# Changes to a minibinder against a polyketide cyclase family protein

The target was a Mycobacteriales protein annotated as "polyketide cyclase / dehydrase and lipid transport", possibly a single domain of it.

Target sequence: MATVDVSVTSDLTPERAWVLASDLKRFDEWLTIFGGWKSAVPSEIDVDTQVASLIKVKGFRNVIHWRVTRYDEPKEIELVGTGRGGVCIALSLRVEPAESGGSSFSVCADLFGGLLSTPVGHVVAKVIKGDVYRSVCNLAELR

Starting binder sequence: SPSERERERRFRRLLREFRREAREAGFSEEAIRRAVRRMERMRRRGVDLEEIYVTGAFALMFDED

Folding the sequences together gives this model.
Amino acid sequence: MATVDVSVTSDLTPERAWVLASDLKRFDEWLTIFGGWKSAVPSEIDVDTQVASLIKVKGFRNVIHWRVTRYDEPKEIELVGTGRGGVCIALSLRVEPAESGGSSFSVCADLFGGLLSTPVGHVVAKVIKGDVYRSVCNLAELR
Amino acid sequence: SPSERERERRFRRLLREFRREAREAGFSEEAIRRAVRRMERMRRRGVDLEEIYVTGAFALMFDED
């Protein structure tokens, strides 16, 4: 199992940061690998909410089917995703207050299943980390 | 050159590992051959070995865009 773990601070208040991070309809504005929703997108998120997104990386695409496994508003959302080729992802997004009066975005993605459960997964995680970092930086600057 | 011989040896090891892992993960020989041919083309164009490995993995796990 390979892990991507990124944290970025922002001058957004924790409340505003959570609204932005949890707004599924705005994902195309910050998530660099996002290729659109392939399912209905609900107005409210709960445990067991299911959505499907197109993920594009390095000229490749996979539709990931997500299920919300934890929804701790306004602090954390956890999801598990499955896609083609045995791809499995456990994803966590956290928003926390920062001492400066802003907030901190933290993203943790565990990559597993098929090839991702082999040493190949660590190389994939290393390459994807750049996209995740840029995405969270975009989110931290989103208004 | 010594650097090119080392890089070629690393590439051959990378391919052996890639094939073994892909077979264990249940990919067909046809899918593996297709991914390896892409990796070999990248090697001939001088692409970094890490990028080659990641691209091979994506070629198995994802669809081409």

All structures and outcomes here were computed predictions, and binding was never measured.

## The target's helical patch around Leu115 and Val123

The first mutant had glutamate in place of Ala22 and tryptophan in place of Glu50. With the starting design as the baseline, these changes sharply lowered predicted affinity. Ala22 had grazed the target's Leu115, while Glu50 had rested on its Val123 and formed a salt bridge with its Lys126. The mutant could not be placed reliably, so the lost charge pair was only a possible cause.

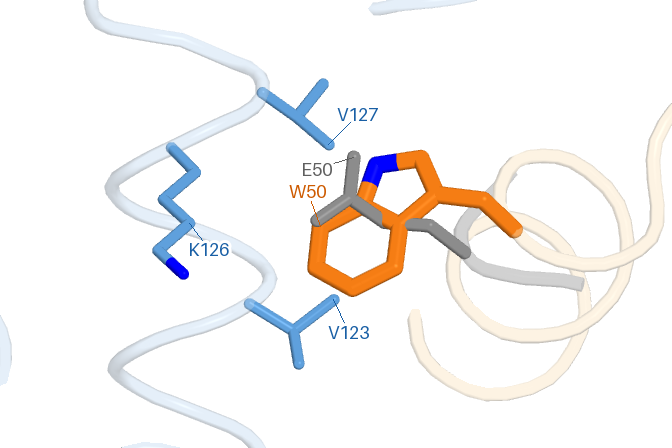
Tryptophan in place of Glu50 near target Val123, Lys126 and Val127, with the old side chain gray, the new one orange and target residues blue. Each close-up shows one of several predicted models, with close polar atoms joined by dashes; the text goes by what most predictions agree on, which may be fewer bonds.

The modelled affinity of a mutant with leucine in place of Met61 and phenylalanine in place of Asp65 came out far behind the current lead, still the starting design. Met61 had nestled against target Val87, Leu115 and Leu116, and Asp65 had paired with target Lys56. No dependable binding arrangement emerged to show which change mattered.

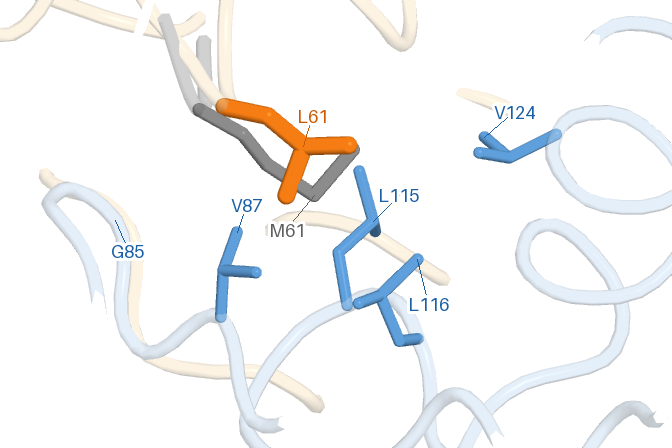
Leucine in place of Met61, with target Gly85, Val87, Leu115, Leu116 and Val124.

When glycine was introduced in place of Ala22, predicted binding was essentially unchanged. Both residues only brushed target Leu115, suggesting that the methyl group contributed little. The lead kept alanine.

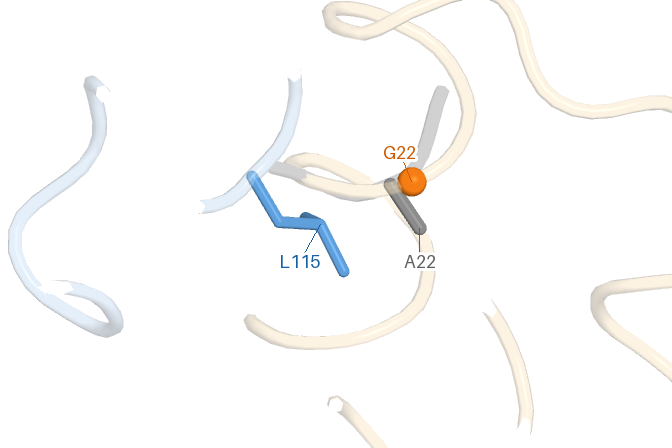
Glycine in place of Ala22, beside target Leu115.

## The target's strands around Phe60 and Arg84

Relative to the current lead, leucine in place of Thr55 and tyrosine in place of Glu64 greatly lowered computed affinity. Both original residues had touched target Phe60. Larger side chains may have crowded that ring, but the modelled complex was too uncertain to tell.

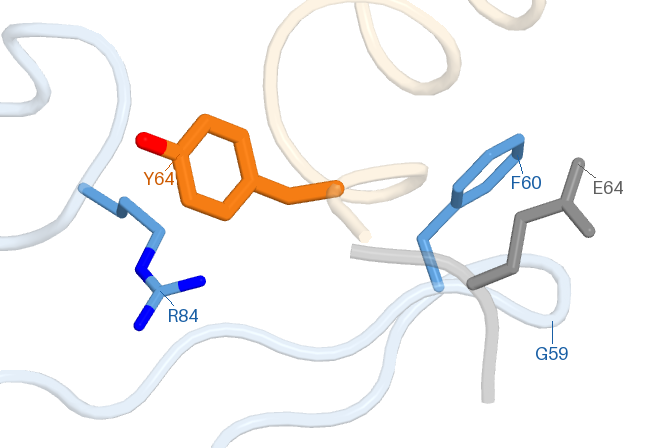
Tyrosine in place of Glu64, overlaid on the earlier design's pose, with target Gly59, Phe60 and Arg84.

The predicted affinity of the mutant with glutamate in place of Asp63 came out ahead, making it the current lead. Both acids formed a salt bridge with target Arg84 and a backbone hydrogen bond with target Arg61. The extra methylene may have eased the reach to Arg84, though the unchanged contacts did not explain the gain.

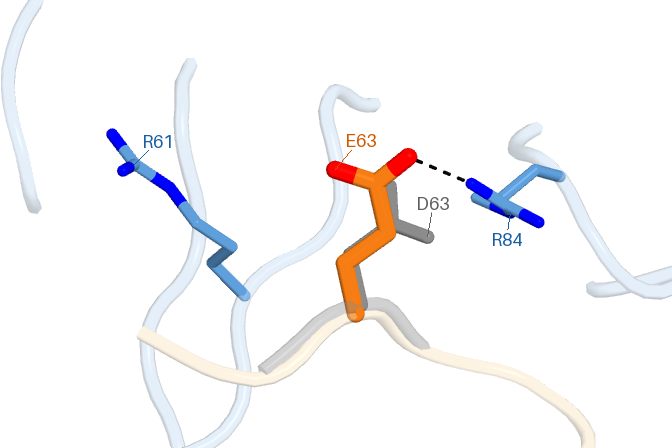
Glutamate in place of Asp63, with target Arg61 and Arg84.

When the current lead received tyrosine in place of Phe27, tryptophan in place of Thr55 and isoleucine in place of Ala59, modelled binding was much weakened. Tyr27 added a hydrogen bond to the backbone of target Gly85, and the other two still met target Phe60. However, binder Arg38 left that ring, and binder Glu50 lost its salt bridge and its contact with target Val123. Bulk near Phe60 may have shifted the binder's third helix.

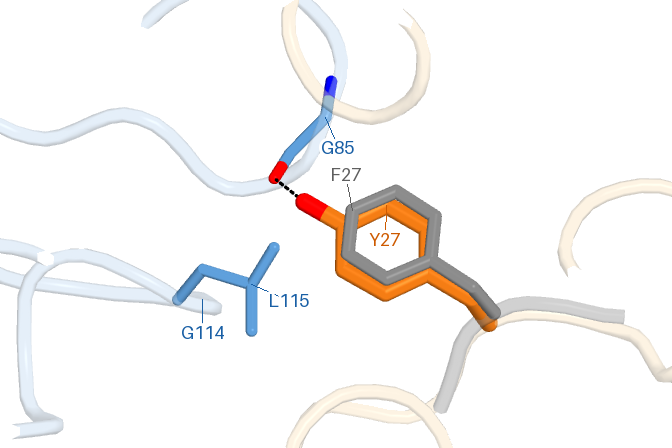
Tyrosine in place of Phe27, with target Gly85, Gly114 and Leu115.

## The binder's first helix, third helix and tail

Leucine in place of both Phe18 and Tyr53 raised predicted affinity over the current lead, and both changes were carried forward. Leu18 reached target Leu115, whereas Phe18 had made no steady contact. Leu53 kept the tyrosine's contact with target Val123 but lost the one with Val120. Leucines may have fitted this aliphatic surface better than rigid rings, though neither change was tested alone.

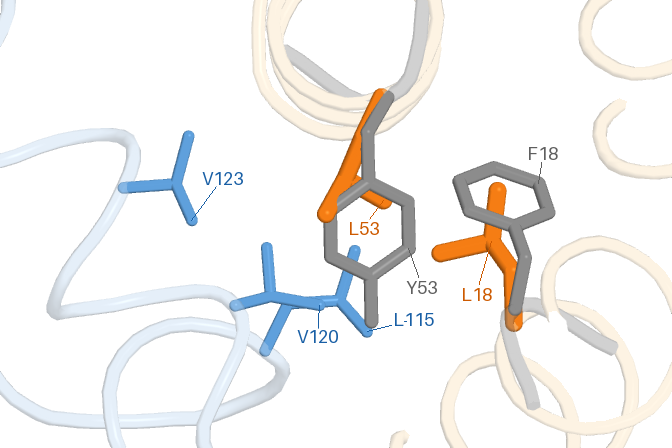
Leucine in place of Tyr53 and Phe18, with target Leu115, Val120 and Val123.

Set against the current lead, the computed affinity of the mutant with proline in place of Glu64 came out even, and the lead stood. Glu64 had leaned on target Phe60, while proline only skimmed Gly59, Phe60 and Arg61 of the target. That packing appeared dispensable.

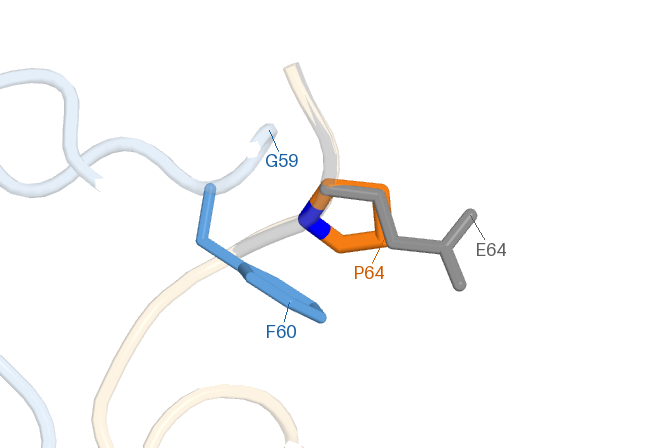
Proline in place of Glu64, near target Gly59 and Phe60.

When histidine in place of Glu21, leucine in place of Glu51 and isoleucine in place of Leu60 were introduced together, predicted binding improved, giving a new lead. His21 kept the contact with target Thr118 and added Pro119, a plausible partner for a flat ring. Binder position 51 stayed off the interface, and Ile60 held target Leu115 but lost a backbone hydrogen bond to target Arg84. Elsewhere, binder Leu53 and Val54 gained packing on the target's helix while Met61 lost some contacts, so no single change could be credited.

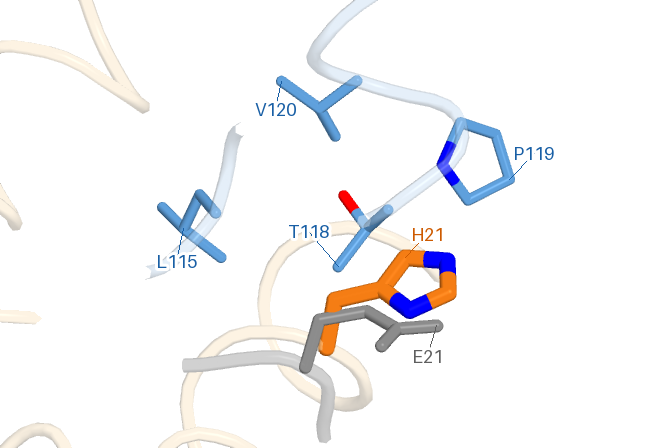
Histidine in place of Glu21, with target Leu115, Thr118, Pro119 and Val120.

With the current lead as the baseline, isoleucine in place of both Ala22 and Glu50 steeply lowered expected affinity. Ile22 pressed on target Leu115, but binder Phe27 lost its hold there, as though displaced. Ile50 hardly reached target Val123 and Val127 and had no charge to offer target Lys126.

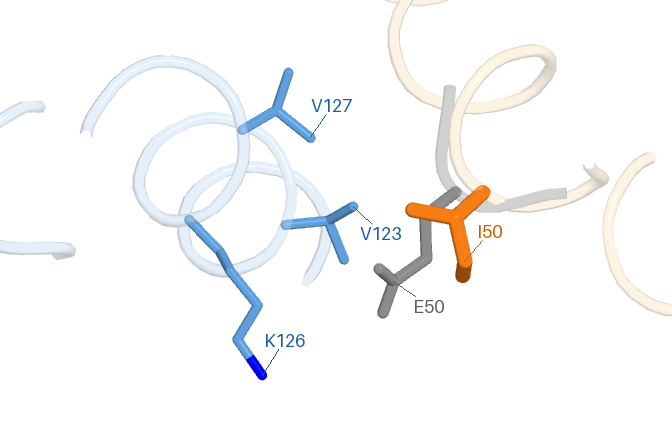
Isoleucine in place of Glu50, with target Val123, Lys126 and Val127.

The mutant with arginine in place of Ala57 came out far behind the current lead in predicted affinity. Alanine had scarcely met target Leu115 and Val120, whereas arginine lay against both and hydrogen-bonded to the Leu115 backbone. Binder Met61, however, lost its backbone bond to target Gly85. Fitting a long, charged side chain among nonpolar ones probably cost more than the new contacts returned.

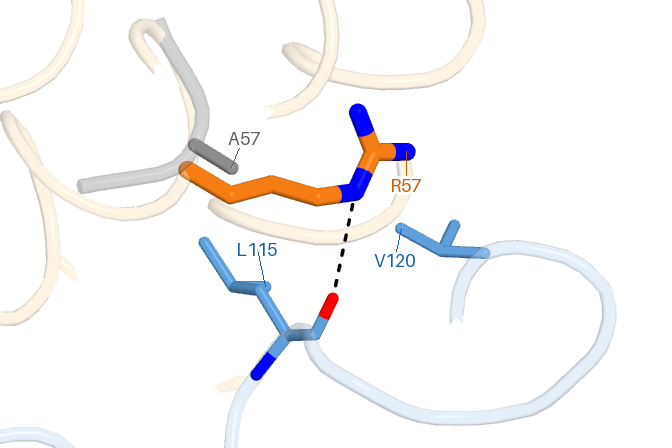
Arginine in place of Ala57, with target Leu115 and Val120.

When aspartate in place of Glu50 and proline in place of Glu64 entered the current lead, modelled binding improved, and both were kept. Asp50 preserved the target Val123 contact and the Lys126 salt bridge with a shorter, less flexible side chain. Pro64 gave up a salt bridge that Glu64 had by then formed with target Arg84. Proline's earlier neutrality hinted that aspartate helped, but the tail's contacts had shifted since, leaving the credit uncertain.

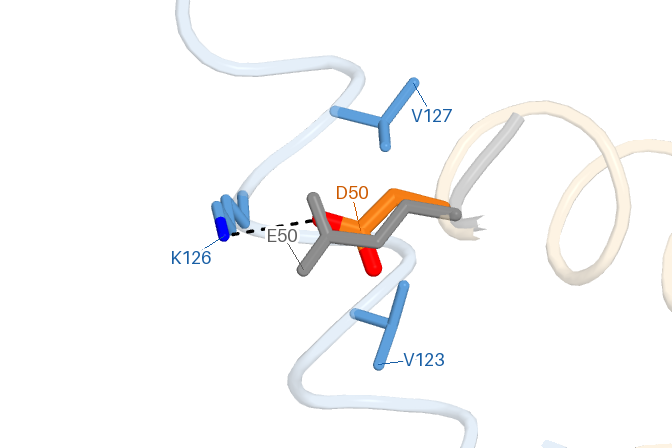
Aspartate in place of Glu50, with target Val123, Lys126 and Val127.

## Target Phe60 and the stretch from Leu115 to Val124

Arginine in place of Ala31 and tryptophan in place of Ala59 lowered predicted affinity far below that of the current lead. Binder position 31 made no steady contact in either form. Trp59 stayed on target Phe60, but binder Arg38 lost that ring and Phe27 parted from target Gly114 and Leu115, again suggesting crowding.

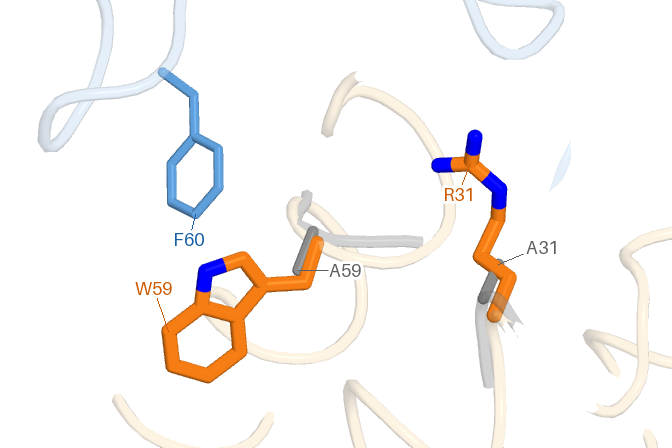
Tryptophan in place of Ala59 and arginine in place of Ala31, with target Phe60.

The computed affinity of the mutant with serine in place of His21 and valine in place of Arg38 came out behind the current lead. Ser21 retained target Thr118 but not Pro119, and Val38 no longer reached target Phe60. Arginine's long side chain can lie along an aromatic ring, and valine was probably too short to do so.

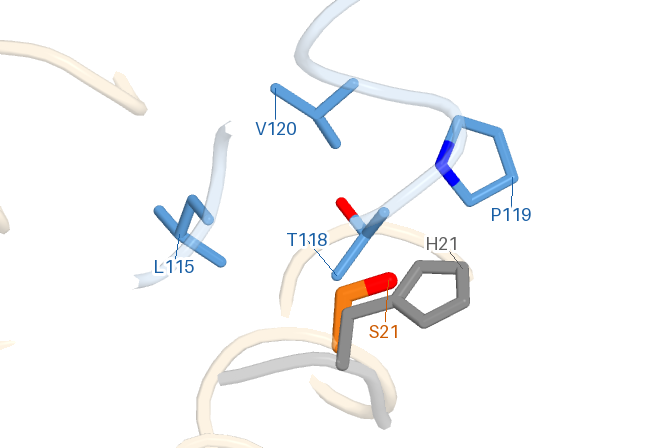
Serine in place of His21, with target Leu115, Thr118, Pro119 and Val120.

When arginine was introduced in place of Met61, predicted binding was severely weakened. In the current lead, methionine had sat against target Leu115 and Leu116, its backbone bonded to target Gly85. The mutant had no trustworthy placement on the target, consistent with a nonpolar site that tolerated charge poorly.

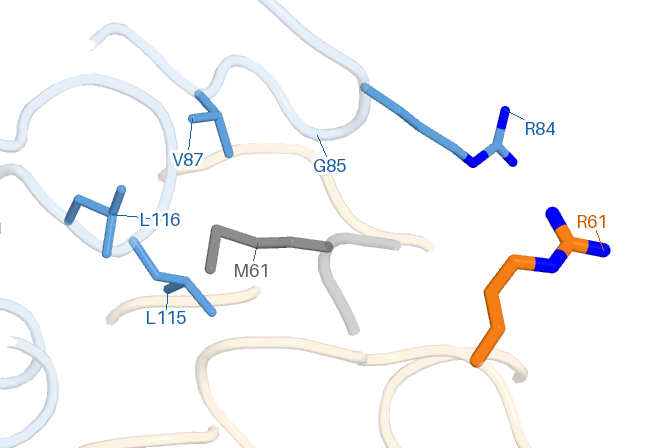
Arginine in place of Met61, overlaid on the earlier design's pose, with target Arg84, Gly85, Val87, Leu115 and Leu116.

Against the current lead, leucine in place of His21, histidine in place of Arg38 and tyrosine in place of Leu53 greatly lowered modelled affinity. Leu21 covered target Thr118, Pro119 and Val120, and Tyr53 kept target Val120 and Val123. His38 only grazed target Phe60, however, and binder Asp50 and Met61 lost their links to target Val123 and Gly85, respectively. Those losses may have outweighed the added packing.

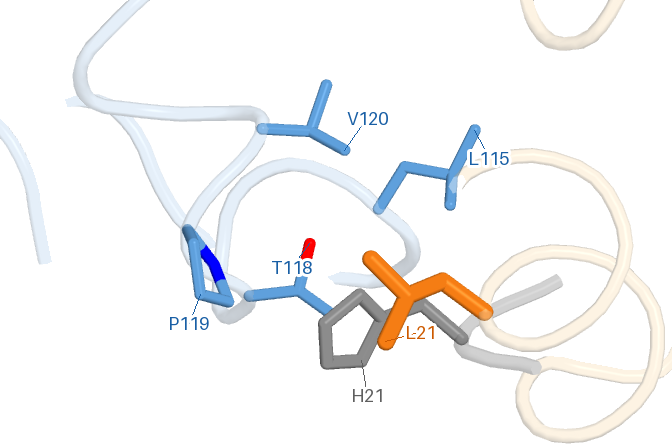
Leucine in place of His21, with target Leu115, Thr118, Pro119 and Val120.

The mutant with methionine in place of both Asp50 and Phe58, and isoleucine in place of Ala57, came out far behind the current lead in predicted affinity. Met50 could not pair with target Lys126, and Met58 kept target Val57 and Phe60 but lost Val124. Ile57 engaged target Leu115, Val120 and Val124, seemingly at the expense of binder Leu53 and Val54, which lost packing there.

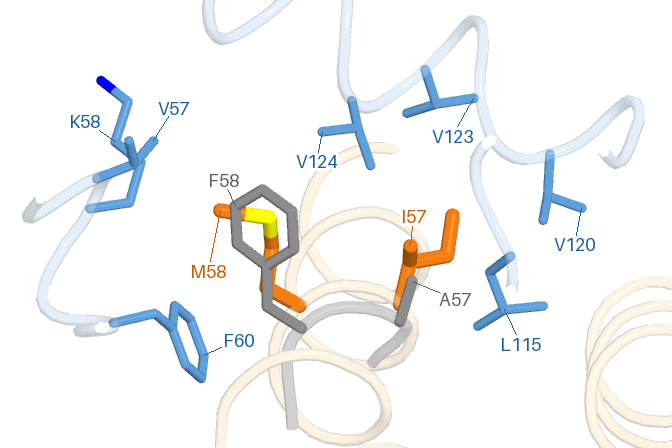
Methionine in place of Phe58 and isoleucine in place of Ala57, with target residues including Val57, Phe60, Leu115, Val120 and Val124.

When aspartate in place of His21 and serine in place of Thr55 were introduced, expected binding was essentially unchanged, and the current lead was retained. Asp21 held target Thr118 but not Pro119, and Ser55 still met target Phe60. New contacts from binder Leu18 to target Leu115 and binder Ala57 to target Val120 may have compensated, or Pro119 may have mattered little.

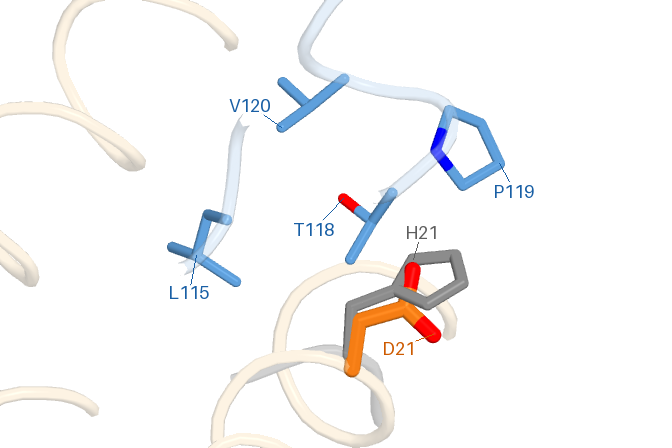
Aspartate in place of His21, with target Leu115, Thr118, Pro119 and Val120.

## The interface as a whole

The best design carried Leu18, His21, Asp50, Leu51, Leu53, Ile60, Glu63 and Pro64. It was predicted to bind far better than the starting design, through a confidently modelled interface.

Best binder sequence: SPSERERERRFRRLLRELRRHAREAGFSEEAIRRAVRRMERMRRRGVDLDLILVTGAFAIMFEPD

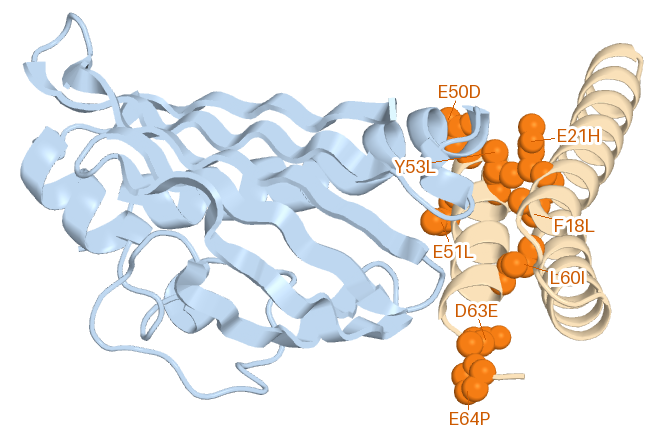
The whole final complex, with the target pale blue, the binder pale orange and side chains that differ from the start as orange spheres.

The predictions favored a largely nonpolar face on the binder's third helix. Leu53 and Val54 covered the target's helical valines, Phe58 and Phe62 lay against its Phe60, and Ile60 and Met61 joined the loop residue Phe27 around its Leu115. Methionine looked important at binder position 61, since both mutants that replaced it fared badly.

At the edges, the predictions favored an acid at binder position 50 to pair with target Lys126, the long Arg38 beside target Phe60, and glutamate over aspartate at binder position 63. Binder position 21 accepted histidine or an acid, and position 64 accepted proline.

They disfavored arginine at binder positions 57 and 61, each tested alone. Mutants that removed the acid at 50 or enlarged the small residues at 22, 55 or 59 also fell far behind, though always alongside other changes. Overall, the models preferred small side chains at 22, 55, 57 and 59, where added bulk tended to come with lost contacts elsewhere in the interface.